The target is an HTH tetR-type domain-containing protein from Rhizobium.

Target sequence: MWLGKGRTRGFDRDVALEVAMQLFWRRGFVGTSVSDLCTAMGITSPSMYAAFGNKEALYQASLEHFSETRGLPIWLKVMEAKTARETVETLLNCTVNAYTDHNQPLGCMSTLAIVTQDESPKLAELVKAGRESTYQMLSEKFQAAVDSGEFRPDTDVASLARVYLTMLQGISIQARDGAPRDALLAMVTAMMAGWNAITQQGD

Starting nanobody, numbered sequentially along the chain: QVQLVESGGALVQPGGSLRLSCAASGFSVRTAFVRWYRQAPGKEREWVAGMFGPIGLTSYEDSVKGRFTISRDDARNTVYLQMNSLKPEDTAVYYCNVLYFGEYWGQGTQVTVSS

Co-folded model of the target and the binder:
Amino acid sequence: MWLGKGRTRGFDRDVALEVAMQLFWRRGFVGTSVSDLCTAMGITSPSMYAAFGNKEALYQASLEHFSETRGLPIWLKVMEAKTARETVETLLNCTVNAYTDHNQPLGCMSTLAIVTQDESPKLAELVKAGRESTYQMLSEKFQAAVDSGEFRPDTDVASLARVYLTMLQGISIQARDGAPRDALLAMVTAMMAGWNAITQQGD
Amino acid sequence: QVQLVESGGALVQPGGSLRLSCAASGFSVRTAFVRWYRQAPGKEREWVAGMFGPIGLTSYEDSVKGRFTISRDDARNTVYLQMNSLKPEDTAVYYCNVLYFGEYWGQGTQVTVSS
């Protein structure tokens, strides 16, 4: 459209998206204005709308970009785990390492994304669904552990999935608040030392 | 156990459309990394499209971008590949693949694009 008419578009969409994502990651959906976004991205409001749509669409694209560039590497490593214990240990440790990296905003953008129905019904459902998918994956892995004999047949899989999801989400909150990486890694070690007691699998 | 069953392969004319289905069991497509691959006669199997279930992140091989769309139906636990503007070079056996604490393959479904 305005590309190829007179001057060429002077921005890289992926670079602009990374900038927008980091701003939303720090400030949230409501806390980030279109003016703030355009200033940070170094583009005009019409250019932002042409490339990304509205602020809602840009926030959704930012969450997708976050998941591709920050979330997916963690999940690929977690998916290599063979046992429920290894899955949880890998997930918790990878999460601590990824979200205490001071070269970017602290804590998981997806976990910390709180959007109310009044702010955006569409985004509220999107962020809720993202967190629910983590619950579902843990629940399915724990059920597979029952099926394989790693867990006892009477194991309360749903409750265990909630326990470890809660721990995972708490890591992001504490990382956002500046908890040191080593302190959070030590916490994961302490949690994993309690594996048998928490999961109620022998001693 | 993880199982994948593809369906929907057919003979179609160039420029036509076709929708492939991958019915999954043993996991939720919502929580897995589901992919489509294809293998043309005499060629190696190649990646076509993928979906990371938790957030619906999709990606496509360059030659199919804009023509193929991966989607899913969580209630039916099924992943789809909508193929539009089909070309003779799209002729292949199409395979559903999932990465979910291991890698699993479907049996494949034949797509033939020919006049």

All structures and binding effects described here are computed, and none has been measured.

## Variant 1: F33W, F52Y

With F33W in CDR1 and F52Y in CDR2, predicted affinity falls. In the starting nanobody, F33 rests against target L76, and F52 against target L72 and W75. The variant cannot be placed reliably, so its contacts are unknown. Extra bulk or a hydroxyl may fit this hydrophobic patch poorly, and the starting sequence remains the parent.

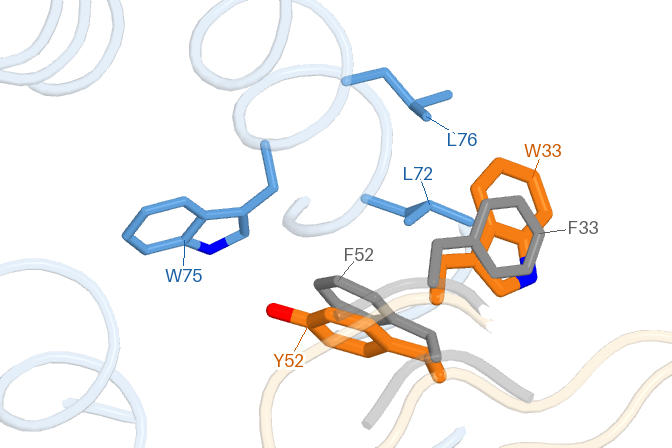
F33W and F52Y beside target L72, W75 and L76, with old side chains gray, new ones orange and target residues blue. Each close-up shows one of several predicted models, with close polar atoms joined by dashes; some don't hold up in repeat predictions, and the text doesn't count them.

## Variant 2: R30I

R30I, in CDR1, makes predicted binding much stronger and becomes the parent sequence. R30 only grazes target A129 and E132, and I30 likewise grazes S133 and Q136, which explains little. Elsewhere, binder I55, L99 and Y100 gain contacts with target E64, W75 and M137, respectively, while S28 loses a hydrogen bond to target E140. Removing the long, charged arginine may let the loops settle better.

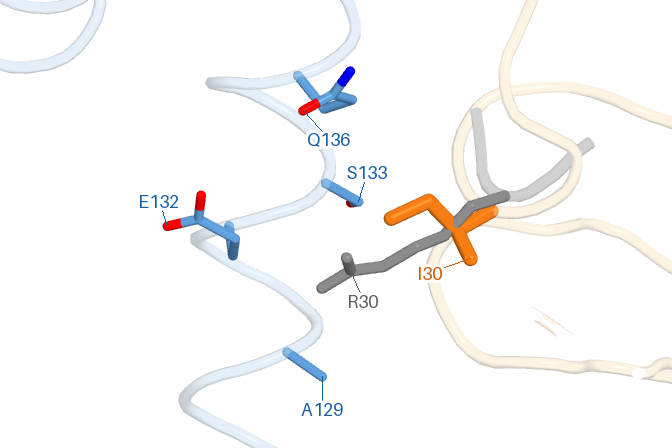
R30I near target A129, E132, S133 and Q136.

## Variant 3: F101M

The CDR3 mutation F101M comes out far behind in the prediction and is dropped. F101 nestles among target V78, M79, T87, M137 and K141, whereas the variant has no dependable binding position. Methionine is also hydrophobic, so the site probably needs the ring's broad, rigid shape.

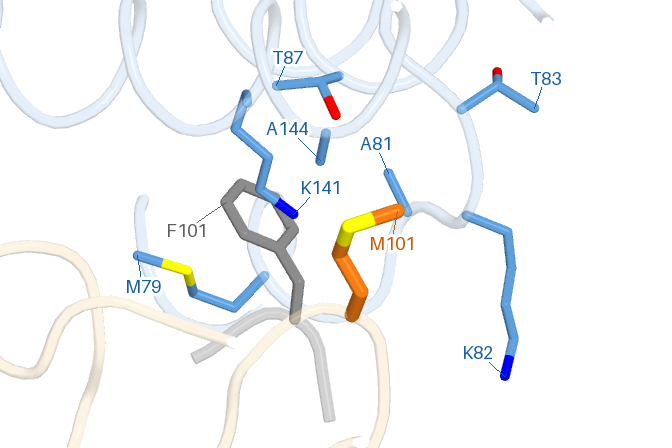
F101M with target M79, T87 and K141.

## Variant 4: F33Y, P54I, G56L

Predicted affinity rises with F33Y in CDR1 plus P54I and G56L in CDR2. The nanobody shifts, and residue 33 trades target W75 for L72 and L76. I54 keeps proline's contact with target S133 and adds W75 and M137, while L56 reaches L126 and G130 where glycine had no stable partner. Binder I55 gains a backbone hydrogen bond to target S67, though the contacts gained in variant 2 disappear.

Greater hydrophobic coverage of the helices plausibly helps, but no single mutation can be credited. All three enter the parent sequence.

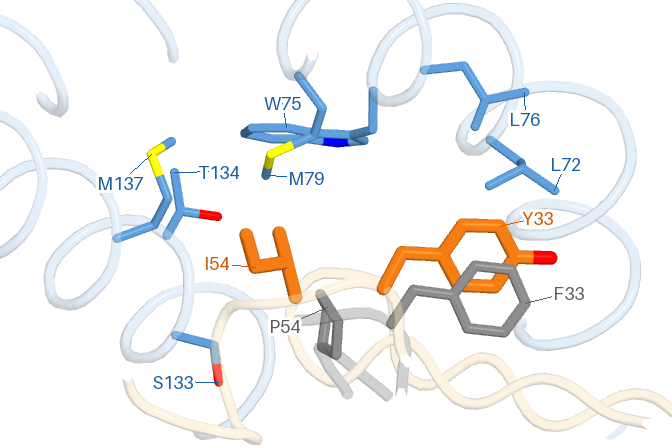
P54I and F33Y among target L72, W75, L76, S133 and M137.

## Variant 5: Y33F, I55H

Y33F together with the CDR2 mutation I55H is predicted to be very harmful, and neither is kept. F33 retains tyrosine's contacts with target L72 and L76. H55, however, loses isoleucine's snug fit against target S67, L72 and W75 and the backbone hydrogen bond to S67. Neighboring I54 also leaves target M137. The more polar histidine is the likelier cause, although it is not tested alone.

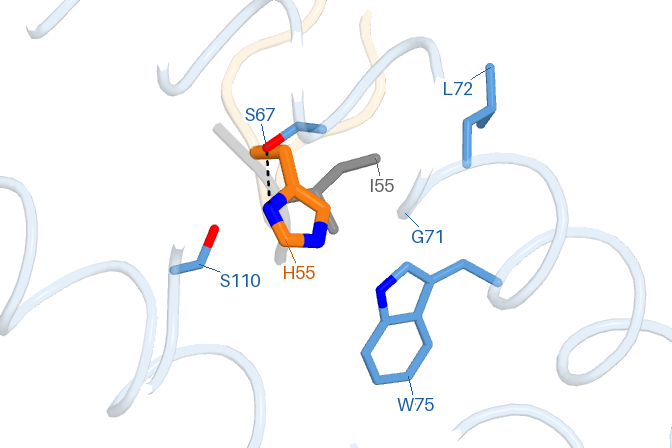
I55H near target S67, L72 and W75.

## Variant 6: I30V, L99M, G102P

Combining I30V with L99M and G102P in CDR3 makes predicted binding much weaker, so the parent stays. None of the new residues holds a lasting contact. I30 had little to lose, but L99 lay against target L76 and M79, and G102 made a backbone-to-backbone hydrogen bond with M79. Binder Y100 also loses its hydrogen bond to target E140. Proline lacks an amide hydrogen and restricts the backbone, so it may distort CDR3, though its share of the loss is unknown.

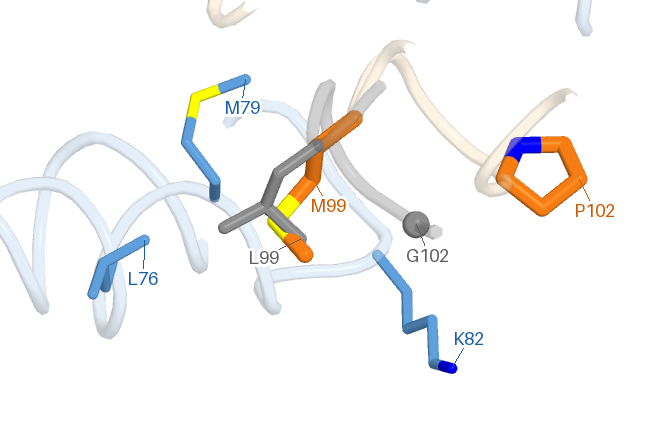
L99M and G102P beside target L76, M79 and K82.

## Variant 7: L56S, F101M

For L56S with F101M, predicted affinity falls sharply, and both are discarded. The small, polar S56 gives up leucine's contacts with target L126 and G130. M101 keeps the backbone hydrogen bond to target M79 and touches K82 and K141, but no longer lies against V78, M79, T87 or M137. Since F101M alone was very unfavorable in an earlier parent, the cost of L56S is uncertain.

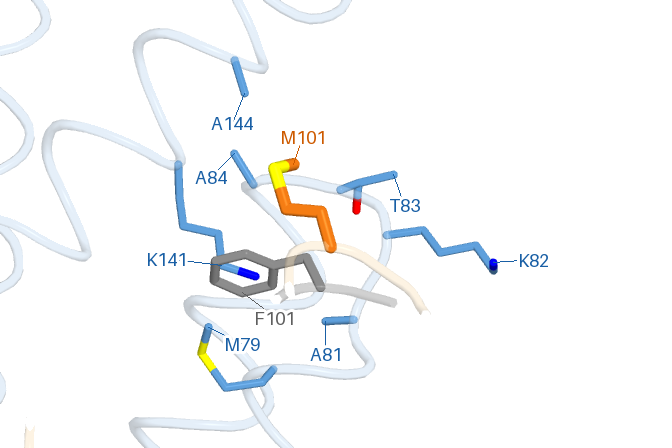
F101M with target M79, K82 and K141.

## Variant 8: L57F

L57F, in CDR2, leaves predicted affinity essentially unchanged. Both side chains lie against target E68 and L72, although binder Y33 loses touch with L72 in the variant. The ring appears to do the same job as leucine, which stays in the parent sequence.

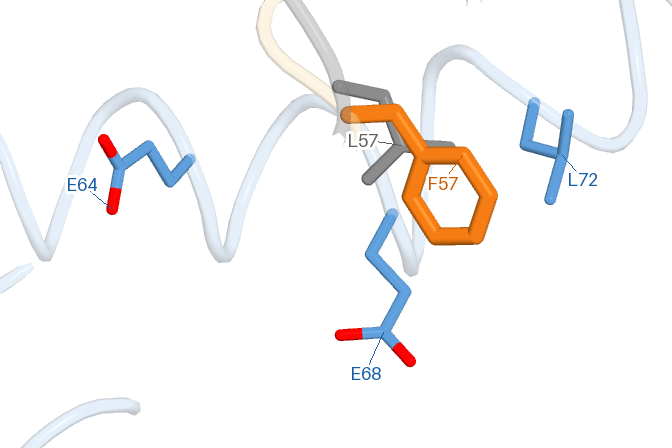
L57F beside target E64, E68 and L72.

## Variant 9: F101E

Predicted binding is much weaker with F101E, which is set aside. Glutamate forms a salt bridge with target K141 and a backbone hydrogen bond to K82, and the backbone bond to M79 survives. Yet the ring's packing with target V78, M79, T87 and M137 is gone, as is the hydrogen bond from binder Y100 to target E140. The new polar contacts apparently cannot replace a filled hydrophobic site.

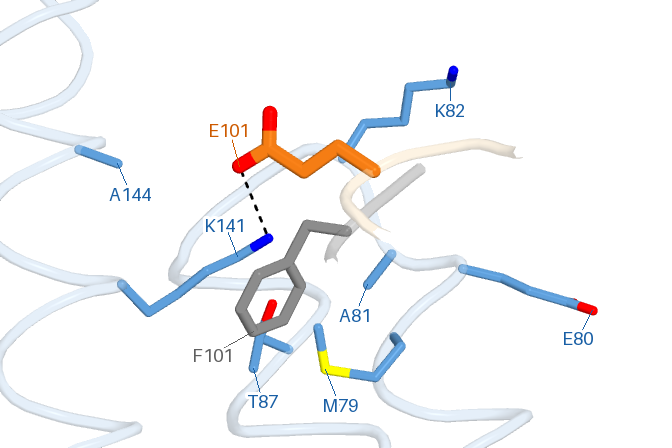
F101E near target M79, K82 and K141.

## Variant 10: Y33F, L99R

Y33F paired with L99R comes out far behind in the prediction and is not retained. In the parent, Y33 covers target L72 and L76, and L99 covers L76 and M79. The variant yields no trustworthy arrangement. Placing a charge on this nonpolar surface is a plausible cause, but Y33F is in both this variant and variant 5, so losing the hydroxyl may also matter.

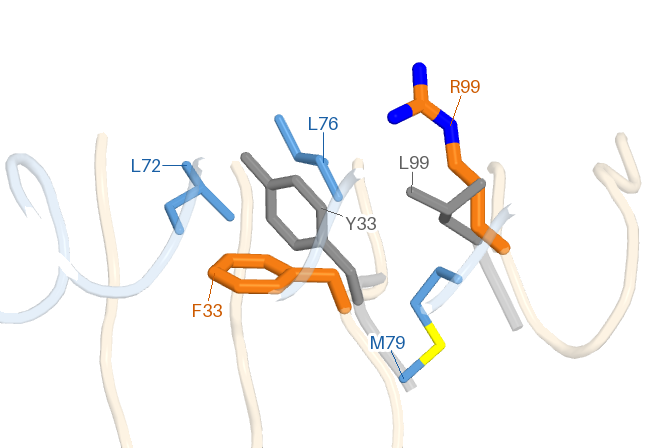
L99R and Y33F, overlaid on the parent's pose, with target L72, L76 and M79.

## Variant 11: G102R

On its own, G102R is predicted to be harmful, so glycine stays. R102 only brushes target M79, and the backbone hydrogen bonds that binder residues 101 and 102 made with M79 both disappear. Glycine's small size and flexibility probably let CDR3 approach the target backbone closely.

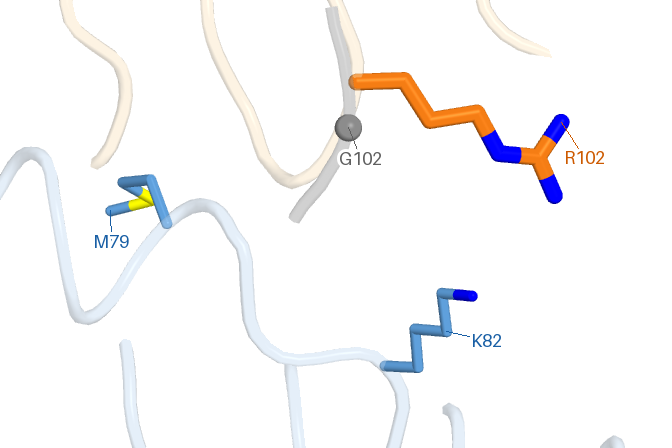
G102R beside target M79 and K82.

## Variant 12: I54T, L57D, G102R

Predicted affinity falls steeply with I54T, L57D and G102R, leaving the parent in place. The model finds no convincing fit for this variant. Threonine offers less nonpolar surface than I54 to target W75 and M137, aspartate could be repelled by target E68, and G102R is already unfavorable alone. All three may contribute.

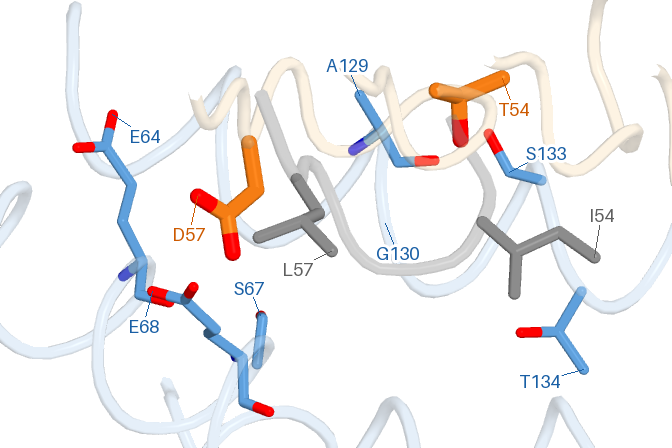
I54T and L57D, overlaid on the parent's pose, near target E68, S133 and T134.

## Variant 13: I30S, G53V

I30S in CDR1 and G53V in CDR2 come out ahead in the prediction, and both join the parent sequence. Where I30 and G53 only skimmed the target, S30 makes a backbone hydrogen bond to S133 and V53 sits against A129 and S133. Binder S28 gains hydrogen bonds to target E140, and I54 reaches T134. Valine may fill a gap while the smaller serine lets CDR1 draw closer, but their effects are not separated.

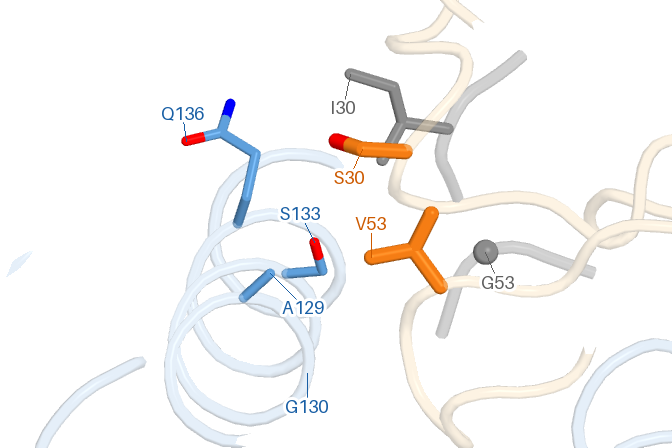
G53V and I30S along target A129, S133 and Q136.

## Variant 14: T58I

The CDR2 mutation T58I is predicted to be harmless but brings no gain, and it is not adopted. Either residue has only glancing contact with target E64, suggesting that this peripheral position contributes little.

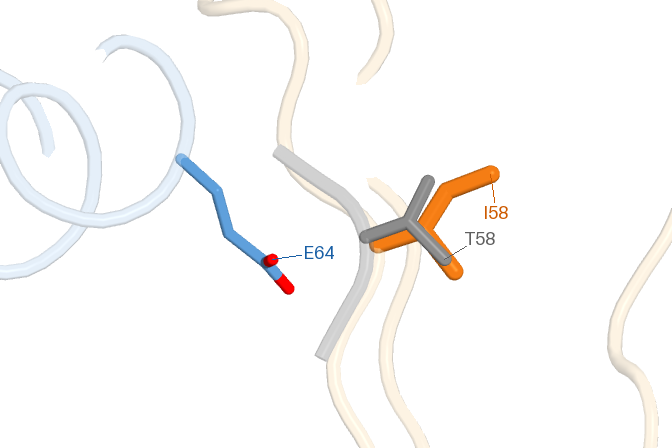
T58I near target E64.

## Variant 15: T31Y

With T31Y in CDR1, predicted binding is weaker, so threonine is kept. Tyrosine still contacts target Q136, M137 and E140 but lacks threonine's hydrogen bond to E140. Binder V53, I54 and L56 also lose contact with target S133, T134 and L63, respectively. The large ring may be nudging CDR2 away.

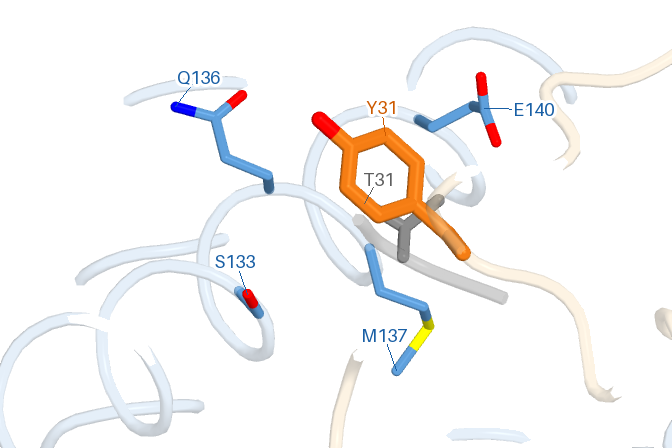
T31Y against target Q136, M137 and E140.

## Variant 16: L57S

Predicted affinity falls with L57S, and the parent is unchanged. Serine gains a hydrogen bond to target E68 but loses leucine's contacts with S67 and L72, while binder L56 leaves target L63. Given that phenylalanine is tolerated here, nonpolar coverage seems worth more than the hydrogen bond.

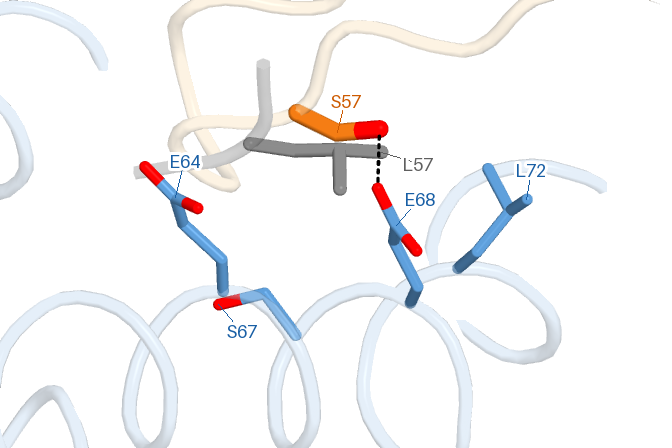
L57S with target S67, E68 and L72.

## The design and its interface

Variant 13 is the best overall, with much stronger predicted binding than the start and a confidently modelled interface. It carries R30S, F33Y, G53V, P54I and G56L.

Final sequence: QVQLVESGGALVQPGGSLRLSCAASGFSVSTAYVRWYRQAPGKEREWVAGMFVIILLTSYEDSVKGRFTISRDDARNTVYLQMNSLKPEDTAVYYCNVLYFGEYWGQGTQVTVSS

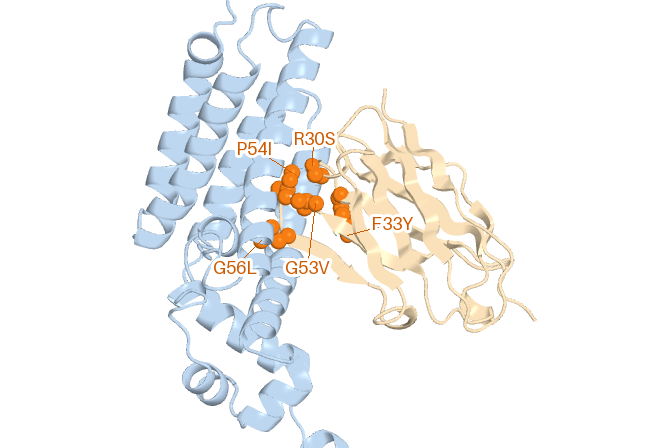
The final complex, with the target pale blue, the binder pale orange and side chains that differ from the start as orange spheres.

The predictions favor broad hydrophobic coverage of the target's helices. The clearest preference is for phenylalanine at binder position 101, among target V78, M79, T87, M137 and K141. Binder Y33, F52, I55 and L99 cover the patch formed by target L72, W75, L76 and M79. Aliphatic residues at 53, 54 and 56 extend CDR2 toward target A129, M137 and L126, though support for these comes from combined mutations. Position 57 accepts leucine or phenylalanine, and 58 accepts threonine or isoleucine.

Around this core, the predictions favor small residues that allow hydrogen bonds: binder S28 and T31, joined by Y100, at target E140, S30 at S133, and G102 at the M79 backbone. They disfavor arginine at 30 or 102, a bulky ring at 31, methionine or glutamate at 101, and trading hydrophobic packing for a salt bridge or hydrogen bond.